The binder, an antibody Fv, covers a surface of the BrnT family toxin from Sphingobium fuliginis made up of a loop rich in charged and aromatic residues, the adjoining strands and parts of the flanking helices.

Target sequence: MEVESDPAKDATNIAKHGVSLQAAERFDWDTALVVEDDRFDYGEMRFYAVGYIGDRLHTLIYADGSHEDAVRAISLWPSTRAEVKRYEA

Starting design: VH: QVQLVESGGGVVQPGRSLRLSCAASGFTFSDYGMHWVRQAPGKGLEWVAVMWFDESKKDYVDSVKGRFTISRDNSKNTLYLQMNRLRAEDTAVYYCARASGGSDDDEDYRKDYGMDVWGQGTTVTVSS VL: DIQMTQSPSSLSASVGDRVTITCRASQGIFVFLGWYQQKPGKAPKRLIYAADELESGVPSRFSGSGSGTEFTLTISSVQPEDFVTYYCLQGRGRPWTFGGGTKVEIK

Predicted structure:
Amino acid sequence: MEVESDPAKDATNIAKHGVSLQAAERFDWDTALVVEDDRFDYGEMRFYAVGYIGDRLHTLIYADGSHEDAVRAISLWPSTRAEVKRYEA
Amino acid sequence: QVQLVESGGGVVQPGRSLRLSCAASGFTFSDYGMHWVRQAPGKGLEWVAVMWFDESKKDYVDSVKGRFTISRDNSKNTLYLQMNRLRAEDTAVYYCARASGGSDDDEDYRKDYGMDVWGQGTTVTVSS
Amino acid sequence: DIQMTQSPSSLSASVGDRVTITCRASQGIFVFLGWYQQKPGKAPKRLIYAADELESGVPSRFSGSGSGTEFTLTISSVQPEDFVTYYCLQGRGRPWTFGGGTKVEIK
């Protein structure tokens, strides 16, 4: 899975969450928990995913990328306690 | 000073209509989705309707579909609820509320649901 | 529709007590659960979002936990101003639904 990102969004994500959006290139899609994110009208289909990057769970907001094998990373953070608990349930 | 102020409540007979207004100030109204939530006397909260940025995107709780219409006028920073064919069970305090999220400047997507700013409410009483 | 079962409907506590309020969803809502406080005659105020994230300006004695279908609001040491009503709200699916509320009363 190819990961696309906006450099301005990446800078904001590092400032806000301490993680680069580029880290999503190591996201373990095979074991990820993925839900469609329709909490808000984003004007596009978005997804809320919890999965491993290395030994730590992370939460990724993403959309479809520019082509079939790509995703666009929007936000990425180390998973919260509630997200970890949901993943491990 | 983010603020929402509801008006237009009153006492009406069943089958009549009312139009509620919610005046918004202190934020860029057109960037936010908006909700109506009601609370019957002595009862809990019930979500009624939502209107998103795109004025064509709206939804309602089933008990009011076909009777209530949510709308907004971004030039007046005002949200509306047109309530037709009112019933006794529509008696409640009606709150408008701002949908949480809707600005990229915060970029905390964990908040993209629920309601972060509420008005004081306006009372609708439907009785014969 | 997702039903939210909130319990208890009321409870009594003394200042300084630990208070626990529970919401159960009829189906999985992931972490999309908020907690709201409502003082008499006032509009609700959000305390917690995403199950366990504290809203800015909310005292640290409030905390949330849970995911999936079972969620808890805890007040670690209840204060005089906390004797009011609390609601959960699921944000996973429309219609968005509140729990029935919990009135916290002084013992």
């Amino acid at each position: 899975m190819e990961v696309e990102s906006d450099p301005a969004k990446d800078a904001t994500n590092i400032a806000k969450h301490g993680v680069s959006l580029q880290a999503a290139e190591r996201f373990d899609w095979d074991t990820a928990l993925v839900v469609e994110d329709d909490r808000f009208d984003y004007g596009e289909m978005r997804f809320y995913a919890v999965g491993y990057i290395g030994d730590r769970l992370h939460t990724l907001i993403y959309a479809d990328g520019s082509h079939e094998d790509a995703v666009r990373a929007i936000s990425l953070w180390p998973s919260t306690r509630a997200e970890v608990k949901r993943y491990e349930a | 000073q983010v603020q929402l102020v509801e008006s237009g409540g009153g006492v009406v007979q069943p089958g009549r209509s009312l139009r509620l207004s919610c005046a918004a100030s202190g934020f860029t109204f057109s960037d936010y989705g908006m909700h109506w939530v009601r609370q019957a006397p002595g009862k809990g909260l019930e979500w009624v309707a939502v209107m998103w940025f795109d004025e064509s995107k709206k939804d309602y709780v089933d008990s009011v579909k076909g009777r209530f219409t949510i709308s907004r006028d971004n030039s007046k920073n005002t949200l509306y609820l047109q309530m037709n064919r009112l019933r006794a069970e529509d008696t409640a305090v009606y709150y408008c509320a701002r949908a949480s999220g809707g600005s990229d400047d915060d970029e905390d997507y964990r908040k993209d649901y629920g309601m972060d700013v509420w008005g004081q409410g306006t009372t609708v009483t439907v009785s014969s | 529709d997702i039903q939210m079962t909130q319990s208890p409907s009321s409870l009594s506590a003394s200042v300084g007590d630990r208070v626990t309020i529970t919401c159960r969803a009829s189906q999985g809502i992931f972490v999309f659960l908020g907690w709201y406080q409502q003082k008499p005659g006032k509009a609700p105020k959000r305390l917690i979002y995403a199950a366990d994230e504290l809203e800015s300006g909310v005292p640290s004695r409030f905390s949330g936990s849970g995911s999936g279908t079972e969620f808890t609001l805890t007040i670690s040491s209840v204060q005089p101003e906390d004797f009011v009503t609390y609601y959960c709200l699921q944000g996973r699916g429309r219609p968005w639904t509140f729990g029935g509320g919990t009135k916290v009363e002084i013992k």

Structures and changes in binding alike are computed, not measured. Binder residues are marked HC (heavy chain) or LC (light chain), and unmarked residues belong to the target. Numbering is sequential along each chain.

## Trial 1

Is LC E53Q/G91E likely to hurt the interaction with the target?

Prediction: No, it should help, and both changes enter the current lead. Before and after, these positions only graze Thr80 and Arg39, respectively. The benefit may be indirect: HC Tyr109 trades hydrogen bonds with Lys9 and Arg39 for ones with Asp37 and Tyr42, and HC Glu107 gains a backbone hydrogen bond to Lys16.

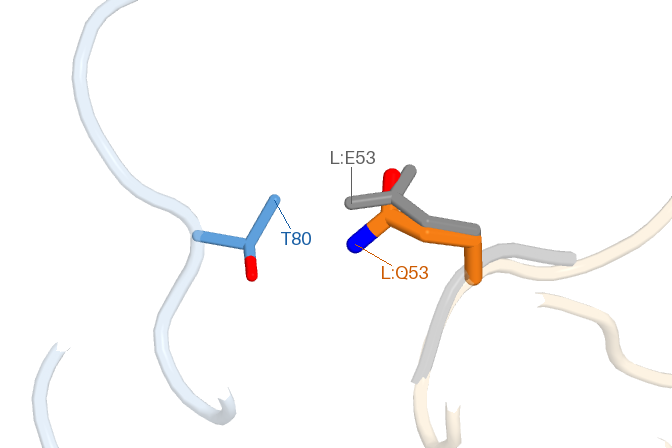
LC E53Q, with the old side chain gray, the new one orange and the target's Thr80 blue. Only one of the repeated predictions is pictured each time, with dashes for its possible hydrogen bonds; the text counts only contacts that most of the models share.

## Trial 2

What does HC W52N/LC F32Q do to affinity?

Prediction: It lowers it. HC Trp52 rests against Phe40 and Asp41, whereas asparagine hardly reaches Asp41. LC Gln32 keeps the phenylalanine's contact with Arg39 but loses Tyr48. Smaller polar side chains probably cover these aromatic patches poorly.

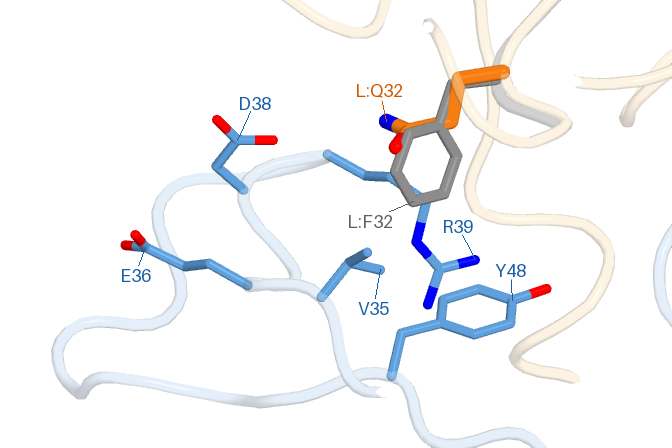
LC F32Q beside Arg39 and Tyr48.

## Trial 3

Does the HC D105E/LC F32Y variant hold the target more tightly?

Prediction: Seemingly not; its grip loosens greatly. Beforehand, HC Asp105 has no stable contact and LC Phe32 lies against Arg39 and Tyr48. The variant cannot be placed reliably on the target, so contacts cannot explain the loss.

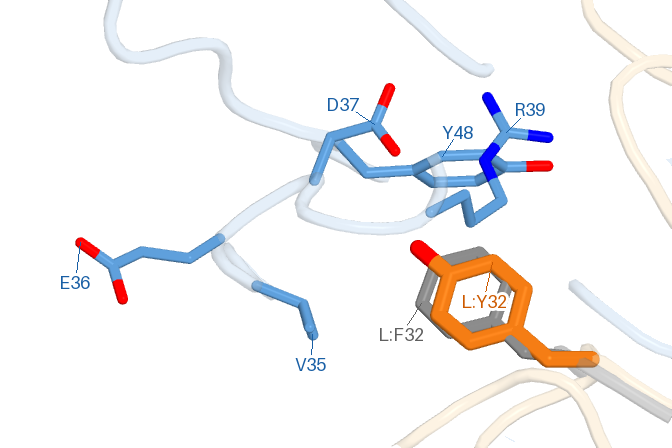
LC F32Y near Asp37, Arg39 and Tyr48.

## Trial 4

Would HC R110Y/LC R94Q harm the interaction?

Prediction: Yes, probably severely. HC Tyr110 meets Trp77 as the arginine does, and LC position 94 goes from brushing Asp38 to hydrogen bonding with the Arg39 backbone. The cost may lie elsewhere, since HC Lys57 loses its salt bridge with Asp41 and HC Tyr109 its bond to Asp37.

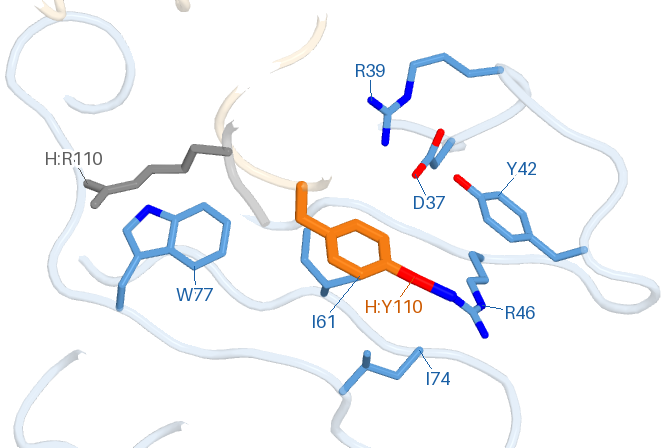
HC R110Y with Asp37, Tyr42 and Trp77.

## Trial 5

How does HC D108E/Y113K affect affinity?

Prediction: It reduces it. HC Glu108 loses the aspartate's faint contact with Lys16 and His17. HC Lys113 adds Phe40 and Tyr42 to the tyrosine's contact with Arg39, but a positive charge beside that arginine may be unwelcome. HC Tyr109 also leaves Tyr48.

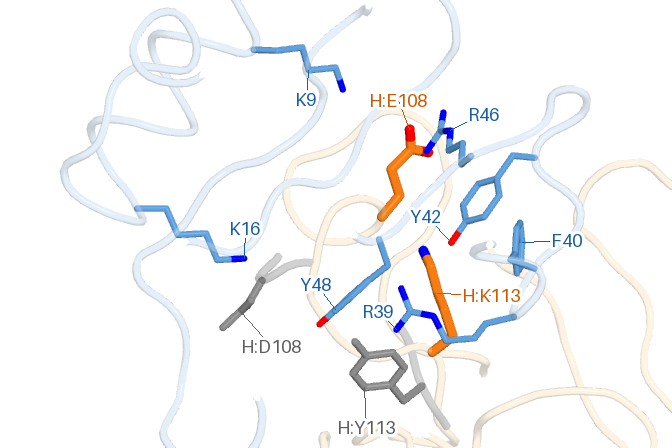
HC D108E/Y113K with Lys16, Arg39, Phe40 and Tyr42.

## Trial 6

Does HC D106Y/Y109R tighten the binder's hold?

Prediction: Apparently not; the hold weakens. HC Tyr106 keeps the backbone bond to Lys16 and adds packing against Ala8 and Lys9. However, HC Arg109 gives up the tyrosine's bonds to Asp37 and Tyr42 and its seat against Tyr48, Ile61 and Trp77. It also lies near Arg46, which plausibly repels it.

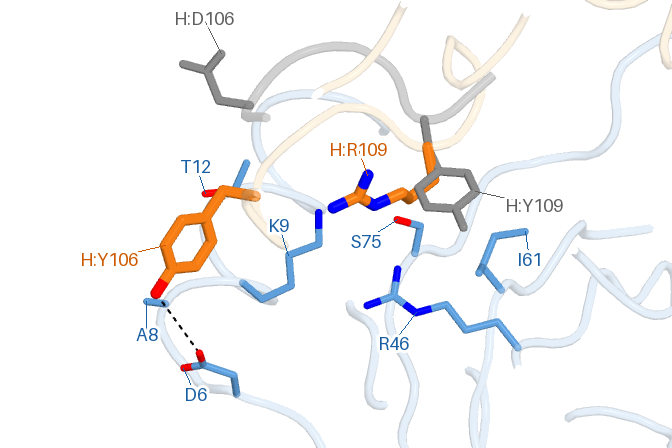
HC D106Y/Y109R with Ala8, Lys9 and Arg46.

## Trial 7

Is HC D108E/D112W likely to weaken binding?

Prediction: Yes, by a large margin. HC Glu108 again slips from Lys16 and His17, while HC Trp112, like the aspartate, only skims Arg39 and Tyr42. The added bulk may disturb the binder's loop, as HC Glu107 loses its bond to Lys16 and HC Tyr109 its packing against Tyr48.

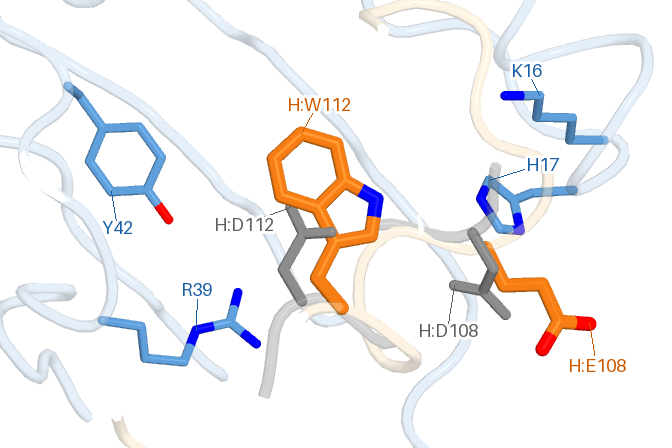
HC D108E/D112W with Lys16, His17, Arg39 and Tyr42.

## Trial 8

What happens to affinity with HC Y109V/LC F32L?

Prediction: It falls. LC Leu32 preserves the contacts with Arg39 and Tyr48. HC Val109 still touches Ile61 and Trp77, but loses Tyr48 and has no hydroxyl to offer Asp37 and Tyr42. That may explain the decline, though the two changes cannot be separated.

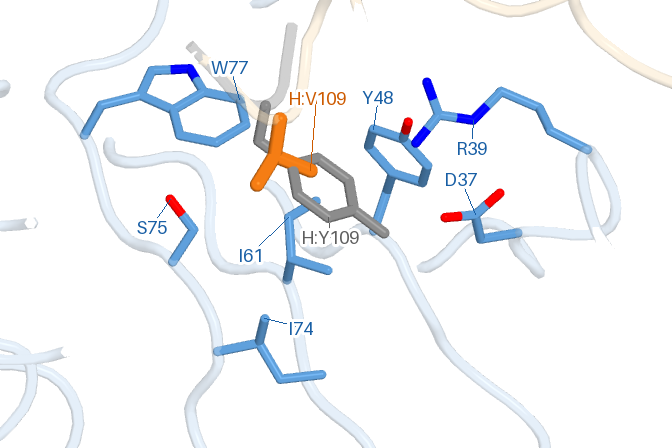
HC Y109V among Asp37, Tyr48, Ile61 and Trp77.

## Trial 9

Does the HC D112W/Y113E variant grip more firmly?

Prediction: Seemingly not; its grip slackens. HC Trp112 settles against Phe40 and Tyr42, where the aspartate makes little contact, and HC Glu113 keeps Arg39 while adding Phe40. Yet HC Tyr109 loses its hydrogen bonds and its contact with Tyr48, which may outweigh the new packing.

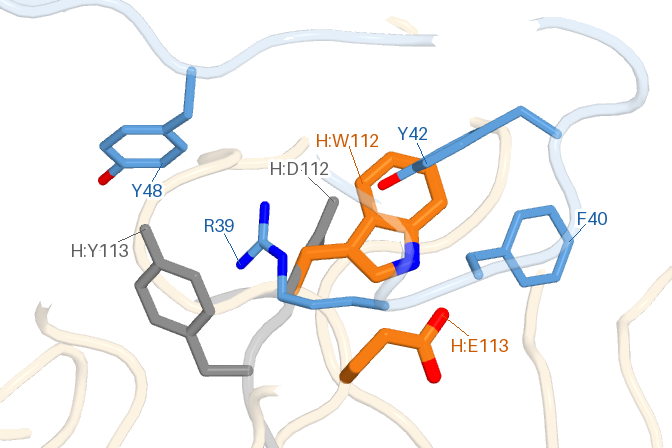
HC D112W/Y113E beside Arg39, Phe40 and Tyr42.

## Trial 10

Should HC R110E/LC F32L be expected to hurt binding?

Prediction: Yes, badly. LC Leu32 again retains Arg39 and Tyr48, but HC Glu110 leaves Trp77 and merely grazes His17. Arginine generally suits an aromatic face better than a carboxylate does, which could contribute. The salt bridge from HC Lys57 to Asp41 also disappears.

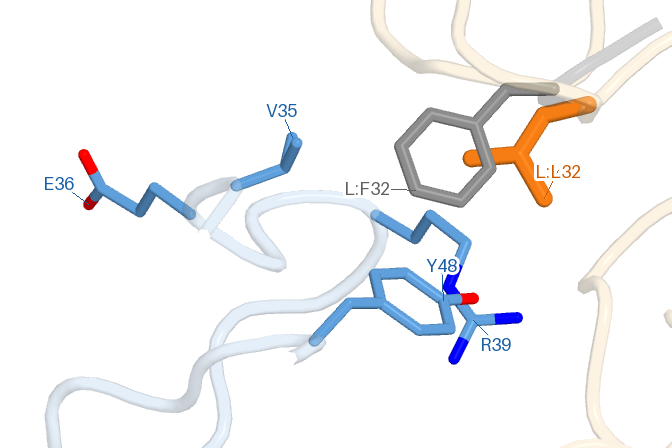
LC F32L beside Arg39 and Tyr48.

## Trial 11

What does HC G33F/D112N do to affinity?

Prediction: It raises it, and both changes join the current lead. HC Phe33 lays a ring against Phe40, which glycine scarcely reaches, and LC Trp96 now packs there too. HC Asn112 turns a marginal contact with Arg39 into a backbone hydrogen bond. Either better burial of Phe40 or the new bond could be responsible.

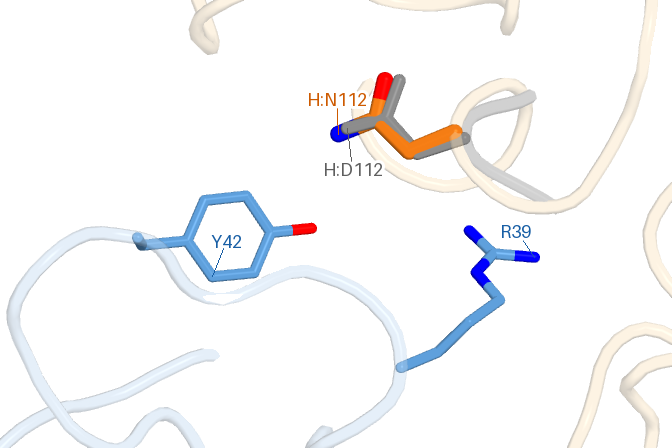
HC D112N beside Arg39 and Tyr42.

## Trial 12

Does HC D108T/LC Q53Y give a tighter hold?

Prediction: Apparently not; the hold is far weaker. In the current lead, HC Asp108 brushes Lys16 and His17, and LC Gln53 rests on Thr80. No trustworthy arrangement emerges for the variant complex, so the cause stays open.

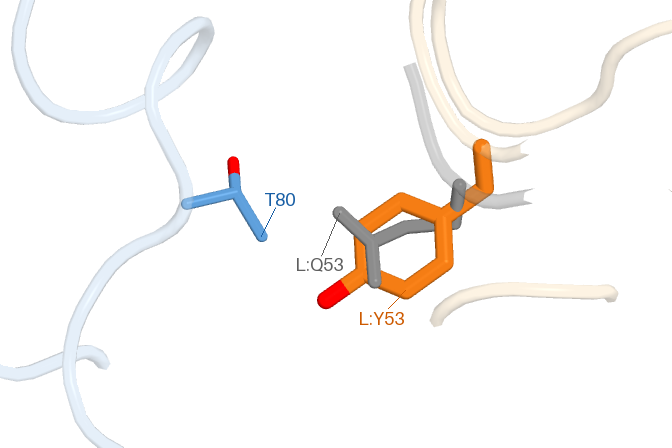
LC Q53Y beside Thr80.

## Trial 13

Is HC Y113F/LC E91Q likely to damage the interaction?

Prediction: No, it should strengthen it, and the current lead takes both changes. Without the hydroxyl, HC Phe113 extends its packing from Arg39 to Phe40 and Tyr42, while LC Gln91, like the glutamate, hardly touches Arg39. HC Phe53 also regains contact with Phe40. The added aromatic packing may offset hydrogen bonds lost by HC Trp52 and HC Asn112.

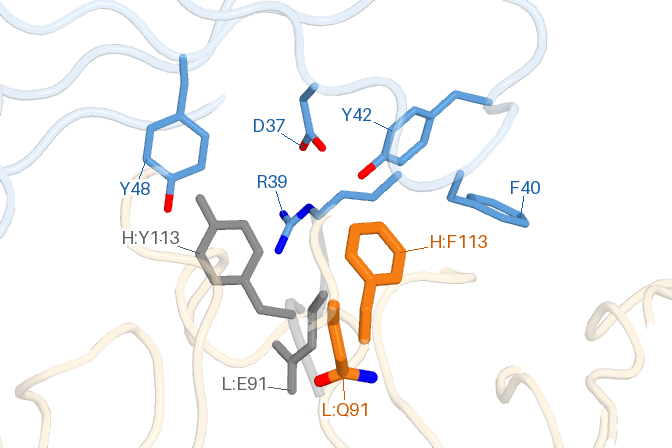
HC Y113F/LC E91Q with Arg39, Phe40 and Tyr42.

## Trial 14

How does affinity respond to HC F113Y/LC F30Y?

Prediction: It drops. HC Tyr113 swaps packing against Tyr42 for a hydrogen bond, and LC Tyr30 keeps the phenylalanine's contacts with Val35, Tyr48 and Arg86. Elsewhere, HC Asp104 loses its salt bridge with Lys9. Burying the new hydroxyls may cost more than it returns.

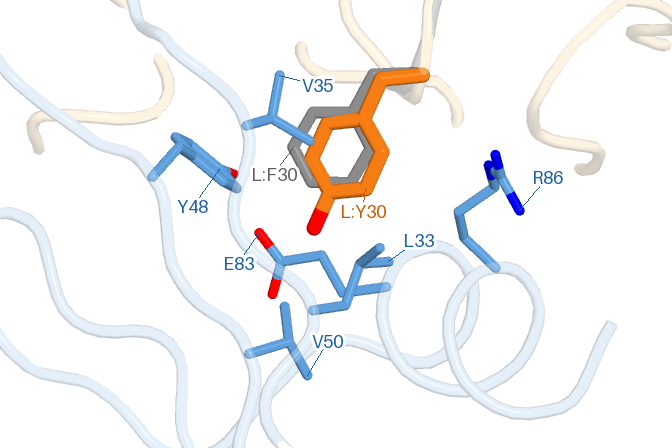
LC F30Y among Val35, Tyr48 and Arg86.

## Trial 15

Does the LC D52R/R92K variant bind more tightly?

Prediction: Seemingly not; it binds much more loosely. LC Lys92 preserves the salt bridge with Asp38. LC Arg52 loses the aspartate's hydrogen bond to the Ala82 backbone and brings positive charge close to Arg81, so repulsion is a likely contributor.

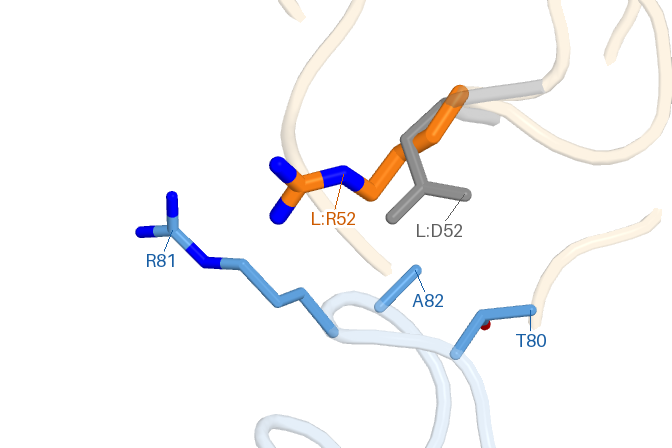
LC D52R beside Thr80, Arg81 and Ala82.

## Trial 16

Would HC D104N/Y109V hurt the interaction?

Prediction: Yes, probably a great deal. HC Asp104 forms salt bridges with Lys9 and Arg46, whereas neutral asparagine finds no lasting contact. Of the tyrosine's partners, HC Val109 keeps only Trp77. A new salt bridge from HC Asp105 to Lys9 seems too little to compensate.

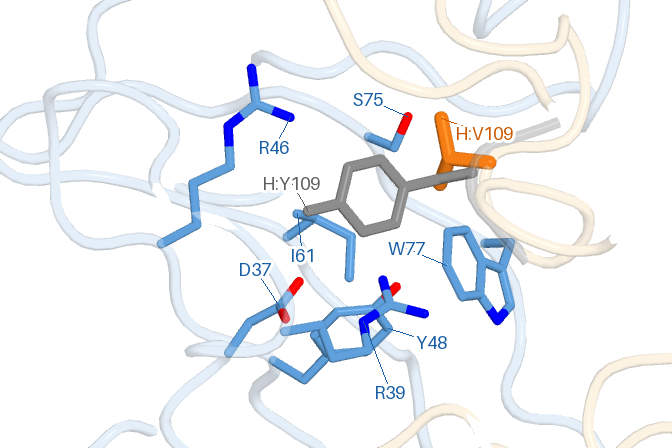
HC Y109V with Asp37, Tyr48, Ile61 and Trp77.

## Trial 17

What does LC A51S/D52N do to affinity?

Prediction: It lowers it. LC position 51 only brushes Ala82 with either side chain. LC Asn52 stays against Ala82 but loses the backbone hydrogen bond, as arginine does, suggesting that a carboxylate suits the start of this helix.

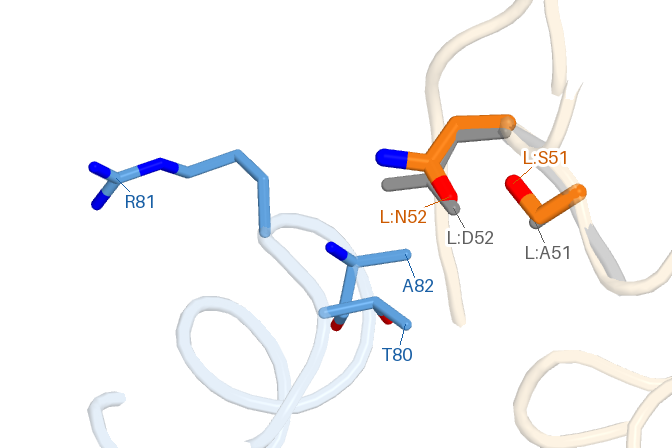
LC A51S/D52N beside Thr80, Arg81 and Ala82.

## The resulting design

The best design is the lead from trial 13, which is predicted to bind far better than the start. It carries HC G33F/D112N/Y113F and LC E53Q/G91Q.

Final design: VH: QVQLVESGGGVVQPGRSLRLSCAASGFTFSDYFMHWVRQAPGKGLEWVAVMWFDESKKDYVDSVKGRFTISRDNSKNTLYLQMNRLRAEDTAVYYCARASGGSDDDEDYRKNFGMDVWGQGTTVTVSS VL: DIQMTQSPSSLSASVGDRVTITCRASQGIFVFLGWYQQKPGKAPKRLIYAADQLESGVPSRFSGSGSGTEFTLTISSVQPEDFVTYYCLQQRGRPWTFGGGTKVEIK

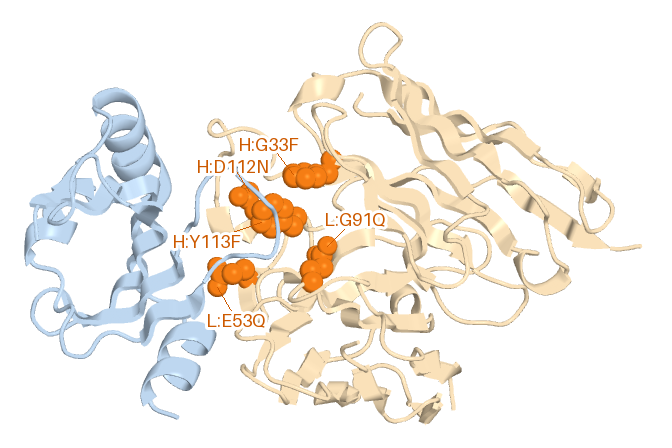
The whole final complex, with the target pale blue, the binder pale orange and side chains that differ from the start as orange spheres.

## What the target wants

The predictions favor aromatic cover over the target's loop: HC Phe33, HC Trp52 and HC Phe53 against Phe40, and HC Phe113 spanning Arg39, Phe40 and Tyr42. They also favor HC Tyr109, which hydrogen bonds to Asp37 and Tyr42 while lying against Tyr48, Ile61 and Trp77. HC Arg110 adds packing against Trp77, and LC Phe30 and LC Phe32 flank Tyr48.

Around this core, the preferred side chains complement the target's polar groups: HC Asp104 for Lys9 and Arg46, HC Lys57 for Asp41, LC Arg92 for Asp38, and LC Asp52 for the Ala82 backbone.

Because the changes come in pairs, lessons about single positions remain inferences. With that caution, the predictions argue against positive charge near Arg39, Arg46 or Arg81, against neutralizing HC Asp104 or LC Asp52, and against shrinking the aromatic residues or adding hydroxyls to the phenylalanines. Extra contacts seem to be of little use when they dislodge HC Tyr109.